Mutating a minibinder against an ASCH domain-containing protein from Phocaeicola

Target sequence, possibly one domain of the full protein: MKVLTLIIKQKWFDEIIKGNKKQEFRELRPASEKKYIEYQKDGTFDAIKFDAIRFYVGYNKNRDTALVEIKNISFLDFVDENNEMIVLKDLKTGEEYDKMDIVYDLGKVLEINGVSQ

Starting binder, 81 residues: MSDDKKTFAVETELDPDTQNITAVTVYEVIGDDFVPLAEYKPNLRKGPISDEEIEEVREAVKKGGVDLDPKKILKVLGYKN

Predicted starting complex, target first:
């Protein structure tokens, strides 16, 4: 089983455990997108095939954790009313890139560790 | 400061096992809300796709008001040779 590890705020962790939060959105920024996708030599990309997400609440050793099944993967591409891709700029490098998200549809909560307050 | 331009999002859904494209949905983005405008449910294999398949996607998203080259919104469609 291939597991994606993500840090999440307690608020959203609690909503996942309650079954109220059914999707997790992550921006595909040049600095971090390799966590989620793998580029091919032709400039396209594949989604890394994860089976589940392990969510951690913060960085403390006794932090709440949950392992949650991934049901579906989708991408969001953002487009303006002029039919142009919305372009963002990396504040550190000045690199321009298209505004895109990867979306994980959440399935069953497979494991819960810690105490949700 | 204020931007009153309309924003759209094109969602491309993948089958979790095959990563085939199983849905393309156009939304209008209003604040944090996504309002569906058009939906197309193909069964497109990842990998090389035909010009005809690309045009089917273009026509489908055009029904939602987005008229651009599908290759820009479907980078996962496999421009792989």
């Amino acid at each position: 089983m291939k597991v994606l590890t993500l840090i999440i705020k307690q608020k959203w962790f609690d909503e996942i455990i309650k079954g109220n939060k059914k999707q997790e959105f992550r921006e595909l920024r040049p600095a971090s997108e390799k966590k989620y996708i793998e580029y091919q030599k032709d400039g396209t990309f594949d989604a890394i095939k994860f089976d589940a997400i392990r969510f951690y609440v913060g960085y403390n050793k006794n932090r709440d954790t949950a392992l949650v099944e991934i049901k579906n993967i989708s991408f969001l591409d953002f487009v303006d009313e002029n039919n142009e891709m919305i372009v963002l700029k990396d504040l550190k490098t000045g690199e321009e890139y298209d505004k895109m998200d990867i979306v994980y549809d959440l399935g069953k909560v497979l494991e819960i560790n810690g105490v949700s307050q | 400061m204020s931007d009153d331009k309309k924003t759209f999002a094109v969602e491309t859904e993948l089958d979790p096992d095959t990563q085939n494209i199983t849905a393309v949905t156009v939304y209008e983005v209003i604040g944090d809300d996504f309002v569906p405008l058009a939906e197309y449910k193909p069964n497109l294999r990842k990998g090389p796709i035909s010009d005809e398949e690309i045009e089917e996607v273009r026509e489908a998203v055009k029904k939602g008001g987005v008229d651009l080259d599908p290759k820009k919104i479907l980078k996962v469609l496999g421009y792989k040779n």

The site on this ASCH domain-containing protein centered on a strand that paired, backbone to backbone, with the binder's first strand. The pairing ran from target Ile73 to Glu81 in the adjoining loop. Target Phe75, Leu76, Phe78 and Val79 offered hydrophobic surface along it, and the surroundings were largely acidic, including target Asp42, Asp46 and Asp98.

Every structure and every effect on binding described here was computed, not measured. All mutations were in the binder, and each variant was built on and compared with the best design so far, which I call the working design.

The first variant combined E11H and E13R in the pairing strand, and computed binding went up. Binder His11 did what the glutamate had done, hydrogen bonding to target Ser74 and lying against Ser74 and Leu76. Binder Glu13 had only rested on target Ser74, whereas Arg13 reached target Asn72 and formed a salt bridge with Asp105. Reversing the charge near an aspartate was a plausible source of the gain, although the mutations were not tested separately. Elsewhere, binder Lys72 gained a salt bridge with target Glu84, while the binder's second helix lost contact with target Phe45 and Phe75. Both mutations entered the working design.

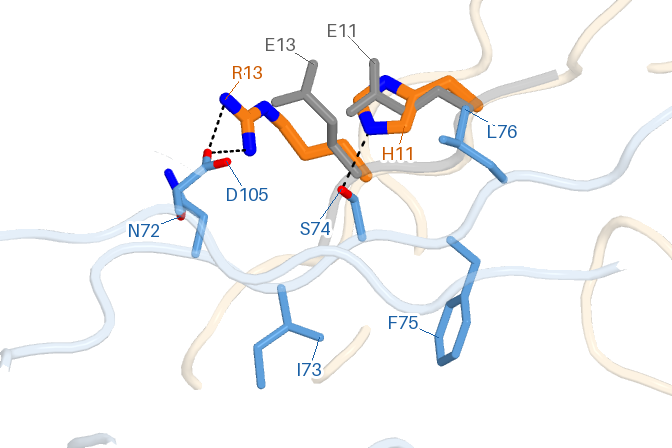
E11H and E13R are shown with the old side chains in gray, the new ones in orange, and target residues including Asn72, Ser74, Leu76 and Asp105 in blue. The close-ups each come from a single predicted structure, whose polar contacts are dashed; the text follows the consensus of the predictions, so the two can differ.

The reversion H11E, together with A38T in the third strand, was disfavored by the calculation. Binder Glu11 made the same contacts with target Ser74 and Leu76 as the histidine, and neither residue at binder position 38 engaged the target steadily. Some packing disappeared elsewhere, including that of binder Arg13 against target Asn72, but the contacts did not show which mutation was responsible. The pair was dropped.

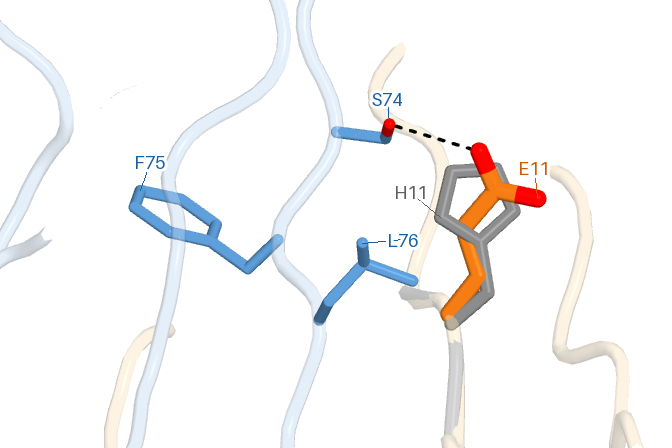
H11E is shown beside target Ser74, Phe75 and Leu76.

V10I and Q19N left predicted affinity about where it was. Binder Ile10 kept the backbone hydrogen bond to target Asp77 and added contact with Val79. In the second strand, binder Gln19 had touched target Asp46, Ala47 and Lys49 and hydrogen bonded to the Ala47 backbone, but the shorter asparagine hardly reached that patch. A small gain may have offset a small loss, or neither may have mattered. The working design stayed as it was.

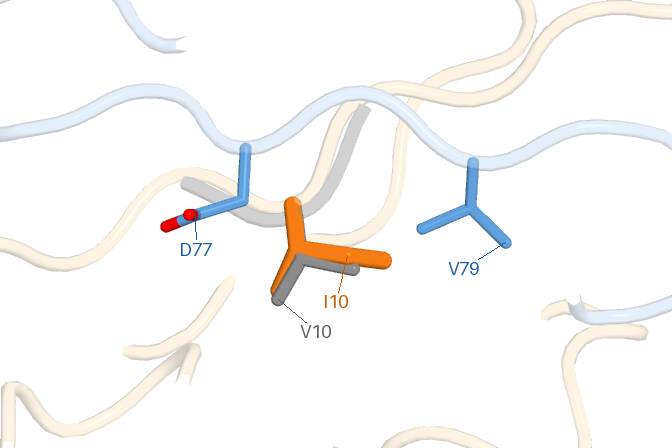
V10I is shown with target Asp77 and Val79.

With R13N and L14M, computed binding went down sharply. Binder Asn13 hydrogen bonded to target Asn72 but, being short and neutral, could not replace the salt bridge to Asp105. Binder Leu14 had lain against target Phe75 and paired with the backbone of Ile73, and Met14 kept neither interaction. This end of the pairing strand appeared to have lost both a charged and a hydrophobic anchor, and neither mutation was kept.

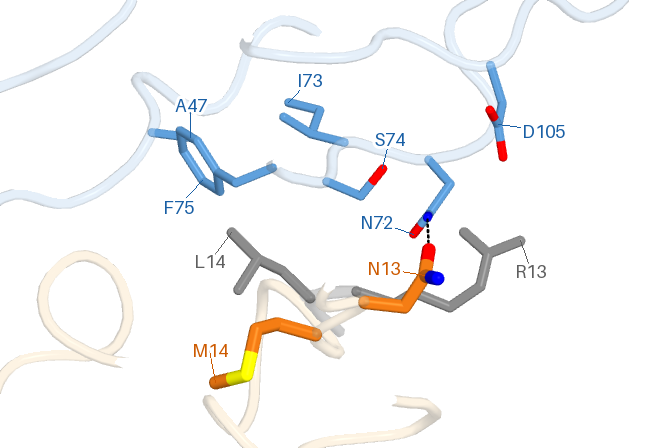
R13N and L14M are shown among target residues including Asn72, Ile73, Phe75 and Asp105.

The variant carrying T12S and D67S was expected to be a much weaker binder. Its Ser12 preserved the backbone hydrogen bond with target Phe75, but its Ser67, in a loop, lost the hydrogen bond that the aspartate had made with target Asn83. The whole binder shifted, taking its Leu68 off target Val79 and its Lys72 off target Glu84 and Met85. Threonine favors strand geometry more than serine does, and aspartate often shapes a loop, so either mutation could have loosened the fit. Both were discarded.

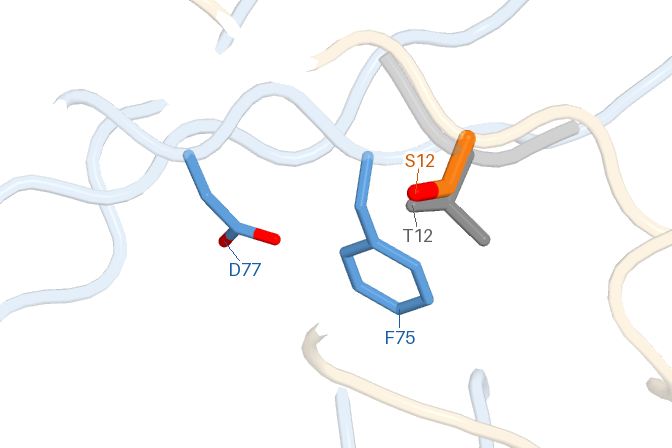
T12S is shown next to target Phe75 and Asp77.

F8Y with V10I, both in the pairing strand, made no real difference to computed binding. The backbone hydrogen bonds to target Val79 and Asp77 survived. Binder Tyr8 gave up the phenylalanine's packing against target Glu81, and binder Lys6 lost a hydrogen bond to the same residue, which suggested that these particular contacts were dispensable. The working design was unchanged.

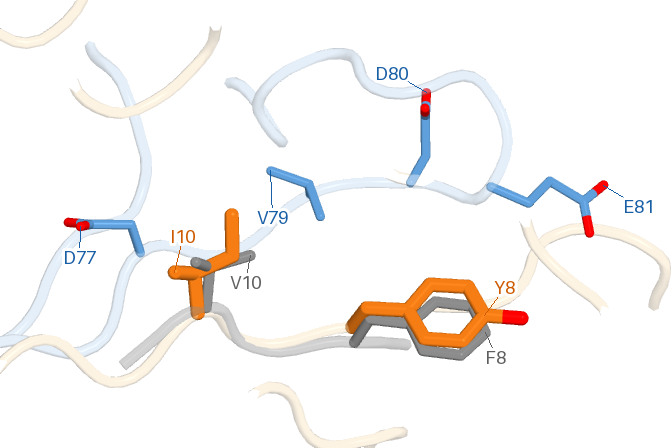
F8Y and V10I are shown along target Asp77, Val79, Asp80 and Glu81.

F8I plus K46R was predicted to destabilize the complex severely. In its loop, binder Arg46 reproduced the lysine's salt bridge to target Asp46 and its hydrogen bond to the Phe45 backbone. Binder Ile8 stayed paired with target Val79 but no longer touched Glu81. Tyrosine had lost that contact without penalty, so a better guess was that an aromatic ring at position 8 helped seat the binder's sheet. Binder Val29 did come away from target Phe78, though a contribution from K46R could not be excluded. Neither mutation was retained.

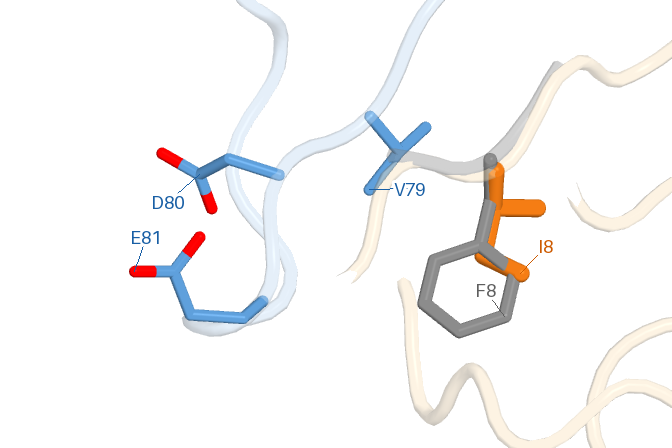
F8I is shown with target Val79, Asp80 and Glu81.

Two loop mutations, K6R and V66Y, were strongly disfavored by the calculation. Binder Lys6 had hydrogen bonded through the backbone with target Glu81, whereas Arg6 only grazed that stretch. Binder Val66 had sat against target Val79, but Tyr66 lay against Glu81 instead, and binder Leu68 also left target Val79. The bulky ring may have fitted poorly where a compact aliphatic group had been, disturbing the neighboring end of the strand. The variant was set aside.

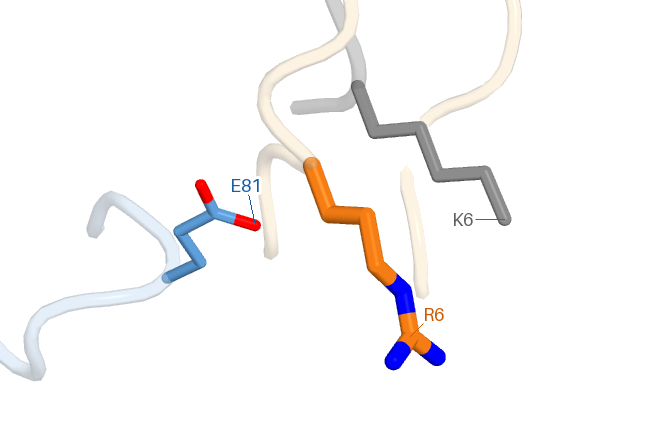
K6R is shown beside target Glu81.

R13K and K46R, which both conserved charge, were expected to reduce affinity. Binder Lys13 settled on target Ser74, without the arginine's contact with Asn72 or its salt bridge to Asp105. Positive charge alone seemed insufficient there, perhaps because arginine reaches farther and can meet a carboxylate with its broad guanidinium group. Binder Arg46 also made no lasting contact this time, losing the bridge to target Asp46, so the cost could have come from either site. Both mutations were left behind.

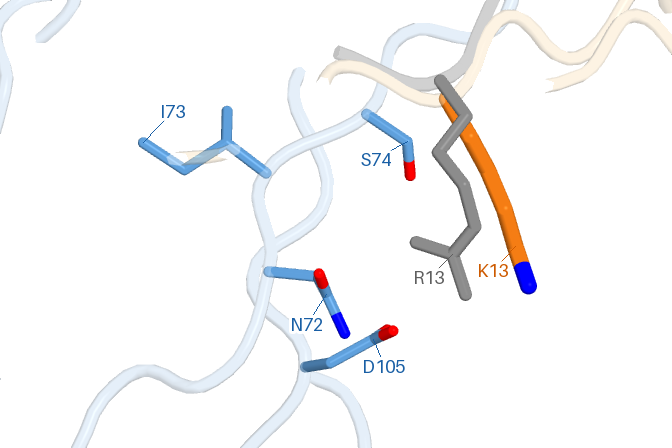
R13K is shown with target Asn72, Ile73, Ser74 and Asp105.

Pairing H11E with G47W was predicted to stabilize the complex. Binder position 11 again kept its contacts with target Ser74 and Leu76. In the loop, binder Gly47 had scarcely reached target Asp42, and Trp47 now lay against it. Binder Asp17 also traded a backbone hydrogen bond to target Lys49 for a salt bridge. Since H11E had earlier been part of a disfavored variant, the added side chain at position 47 was the likelier cause, though it was not tested alone. This became the working design, carrying Glu11, Arg13 and Trp47.

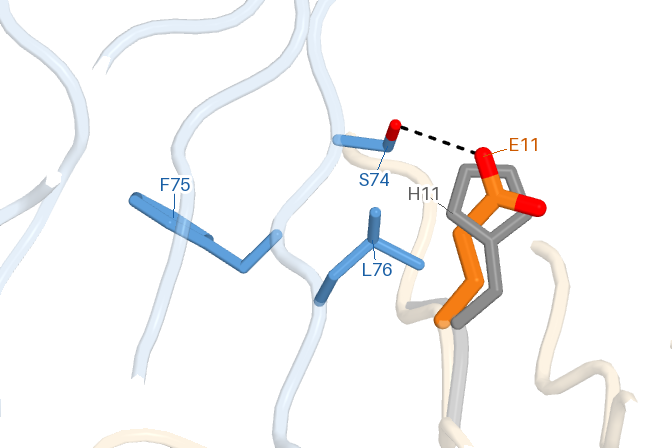
H11E is shown against target Ser74, Phe75 and Leu76.

Computed binding held steady with P16V and W47M. Binder Val16, in the loop after the pairing strand, made contact with target Lys49 and Ile73, where proline had only brushed Lys49. Binder Met47 covered target Asp42 as tryptophan had, suggesting that this contact did not require an aromatic ring. With no clear predicted gain, the mutations were not adopted.

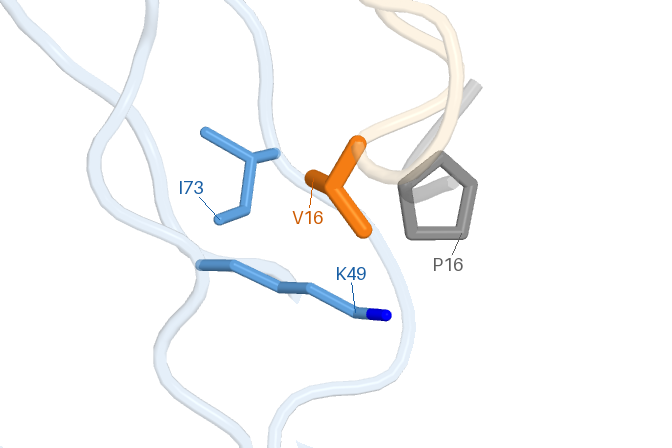
P16V is shown with target Lys49 and Ile73.

E11Y and Y27M were neither favored nor disfavored by the calculation. Binder Tyr11 kept the hydrogen bond to target Ser74 and the contact with Leu76, and extended to Val103. In the second strand, binder Met27 lost the tyrosine's contact with target Leu76. Packing gained in one place may have balanced packing lost in the other, and the working design stood.

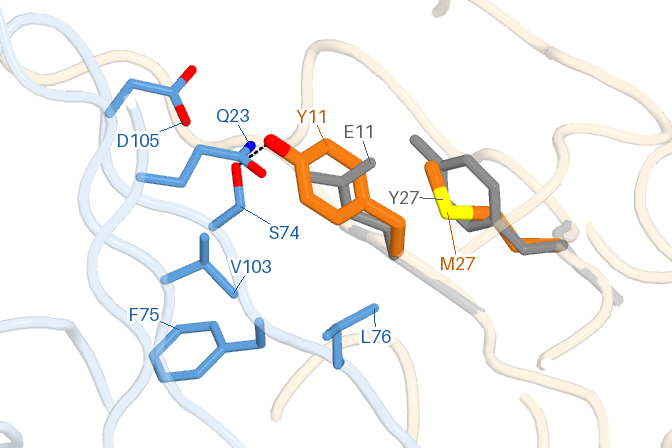
E11Y and Y27M are shown among target residues including Ser74, Leu76 and Val103.

A variant with Y27W and K72V was expected to bind about as well as the working design. Binder Trp27 made only marginal contact with target Leu76. In the second helix, binder Val72 still touched target Met85 but gave up the lysine's salt bridge to Glu84. That bridge probably contributed little, as is common for charge pairs that compete with water. Neither mutation was carried forward.

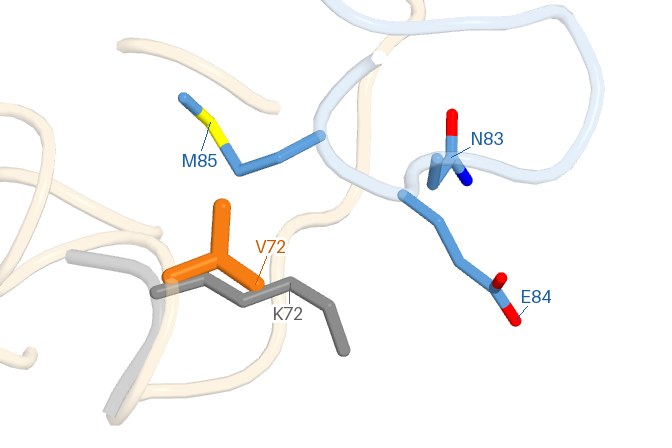
K72V is shown by target Asn83, Glu84 and Met85.

V10I and W47P had no appreciable effect on predicted affinity. Binder Ile10 again preserved the backbone pairing with target Asp77, and binder Pro47 kept the contact with target Asp42 while adding Thr44. Tryptophan, methionine and proline differ greatly in shape, so what seemed to count was having some side chain surface where glycine had none. The working design kept Val10 and Trp47.

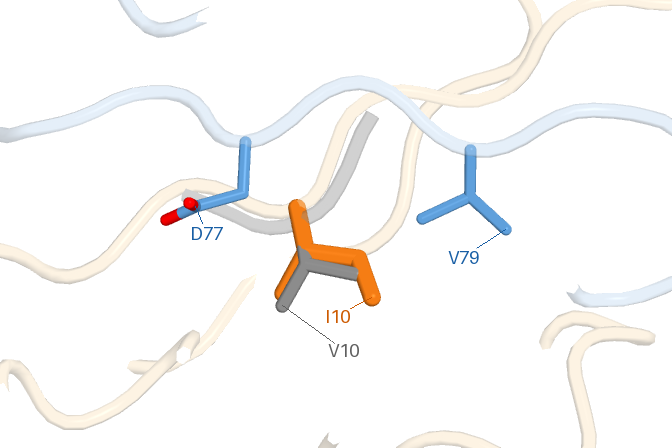
V10I is shown alongside target Asp77 and Val79.

Y79D and K80S, in the binder's C-terminal tail, sent computed binding down. Binder Tyr79 had rested on target Thr44, while binder Lys80 had touched target Tyr39 and paired with the backbone of Gly43. The new Asp79 only skimmed target Asp42, and binder Ser80 had no stable partner. Binder Trp47 lost its contact with target Asp42 too. Shortening both side chains and making the tail more negative near an acidic loop plausibly released it. The variant was not kept.

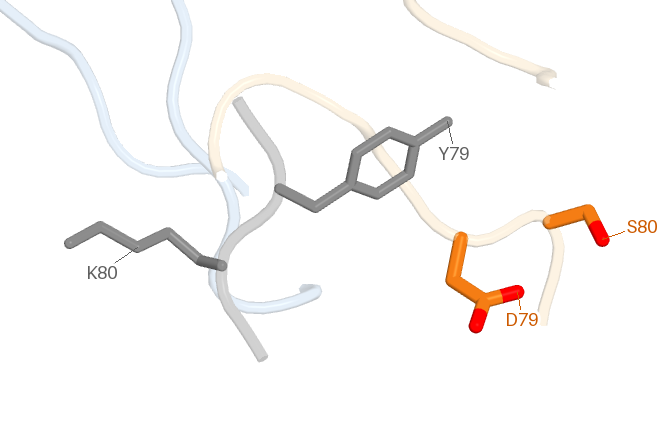
Y79D and K80S are shown with the old binder laid onto the new pose and no target residue near enough to draw.

F8I with E11Y was expected to reduce affinity greatly. Binder Tyr11 retained the contacts with target Ser74 and Leu76, while binder Ile8 kept its backbone bond to target Val79 and lost the contact with Glu81. As in the earlier F8I variant, binder Val29 separated from target Phe78. Because E11Y had been tolerated in another pairing, suspicion fell on the missing ring at position 8, though the direct contacts did not explain so large a drop. Both mutations were dropped.

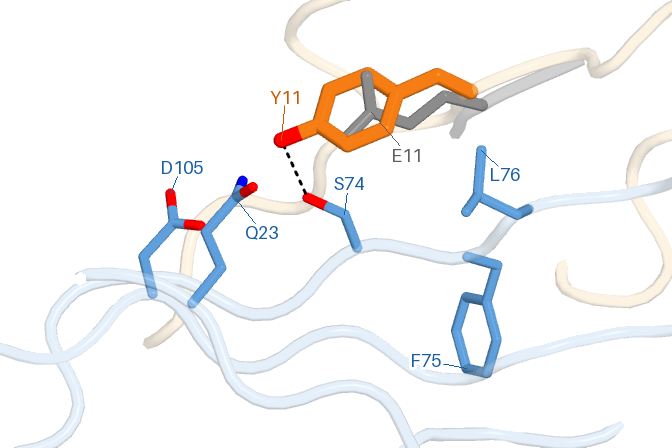
E11Y is shown with target residues including Ser74, Phe75 and Leu76.

The best design overall was the one produced by H11E and G47W. With position 11 back to glutamate, it differed from the start only by E13R and G47W. It was expected to be a stronger binder than the starting design, and its interface was modelled with confidence.

Final binder: MSDDKKTFAVETRLDPDTQNITAVTVYEVIGDDFVPLAEYKPNLRKWPISDEEIEEVREAVKKGGVDLDPKKILKVLGYKN

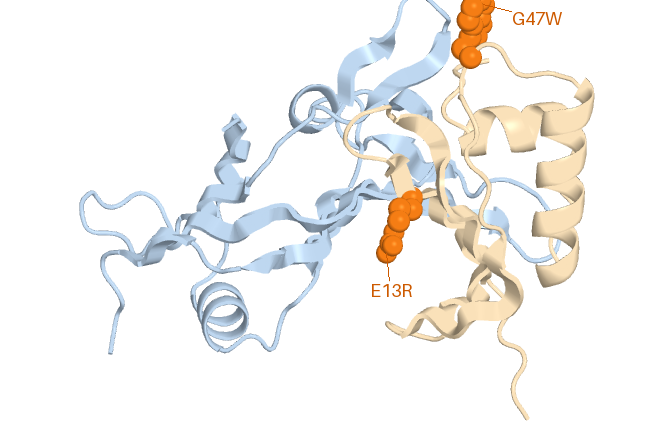
The whole final complex is shown with the target in pale blue, the binder in pale orange, and the side chains that differ from the start as orange spheres.

For this target, the predictions favored a binder strand paired along the full stretch from target Ile73 to Glu81. At one end, they preferred arginine at binder position 13, reaching target Asp105, and leucine at binder position 14, against target Phe75. At the other, they preferred an aromatic ring at binder position 8, with binder Lys6 paired to target Glu81, the aliphatic binder Val66 and Leu68 on target Val79, and binder Asp67 bonded to target Asn83. Around target Asp42 to Asp46, they favored binder Lys46, a side chain able to pack at binder position 47, and the binder's Tyr79 and Lys80 tail. Binder positions 10, 11, 16, 19, 27 and 72 appeared more forgiving.

The predictions argued most consistently against isoleucine at binder position 8 and against replacing binder Arg13, even with lysine. They also disfavored a tail with smaller, more acidic side chains, and the pairs T12S with D67S and K6R with V66Y. Since the mutations came in pairs, these preferences remained inferences, but the largest predicted losses all included a mutation in or just before the pairing strand.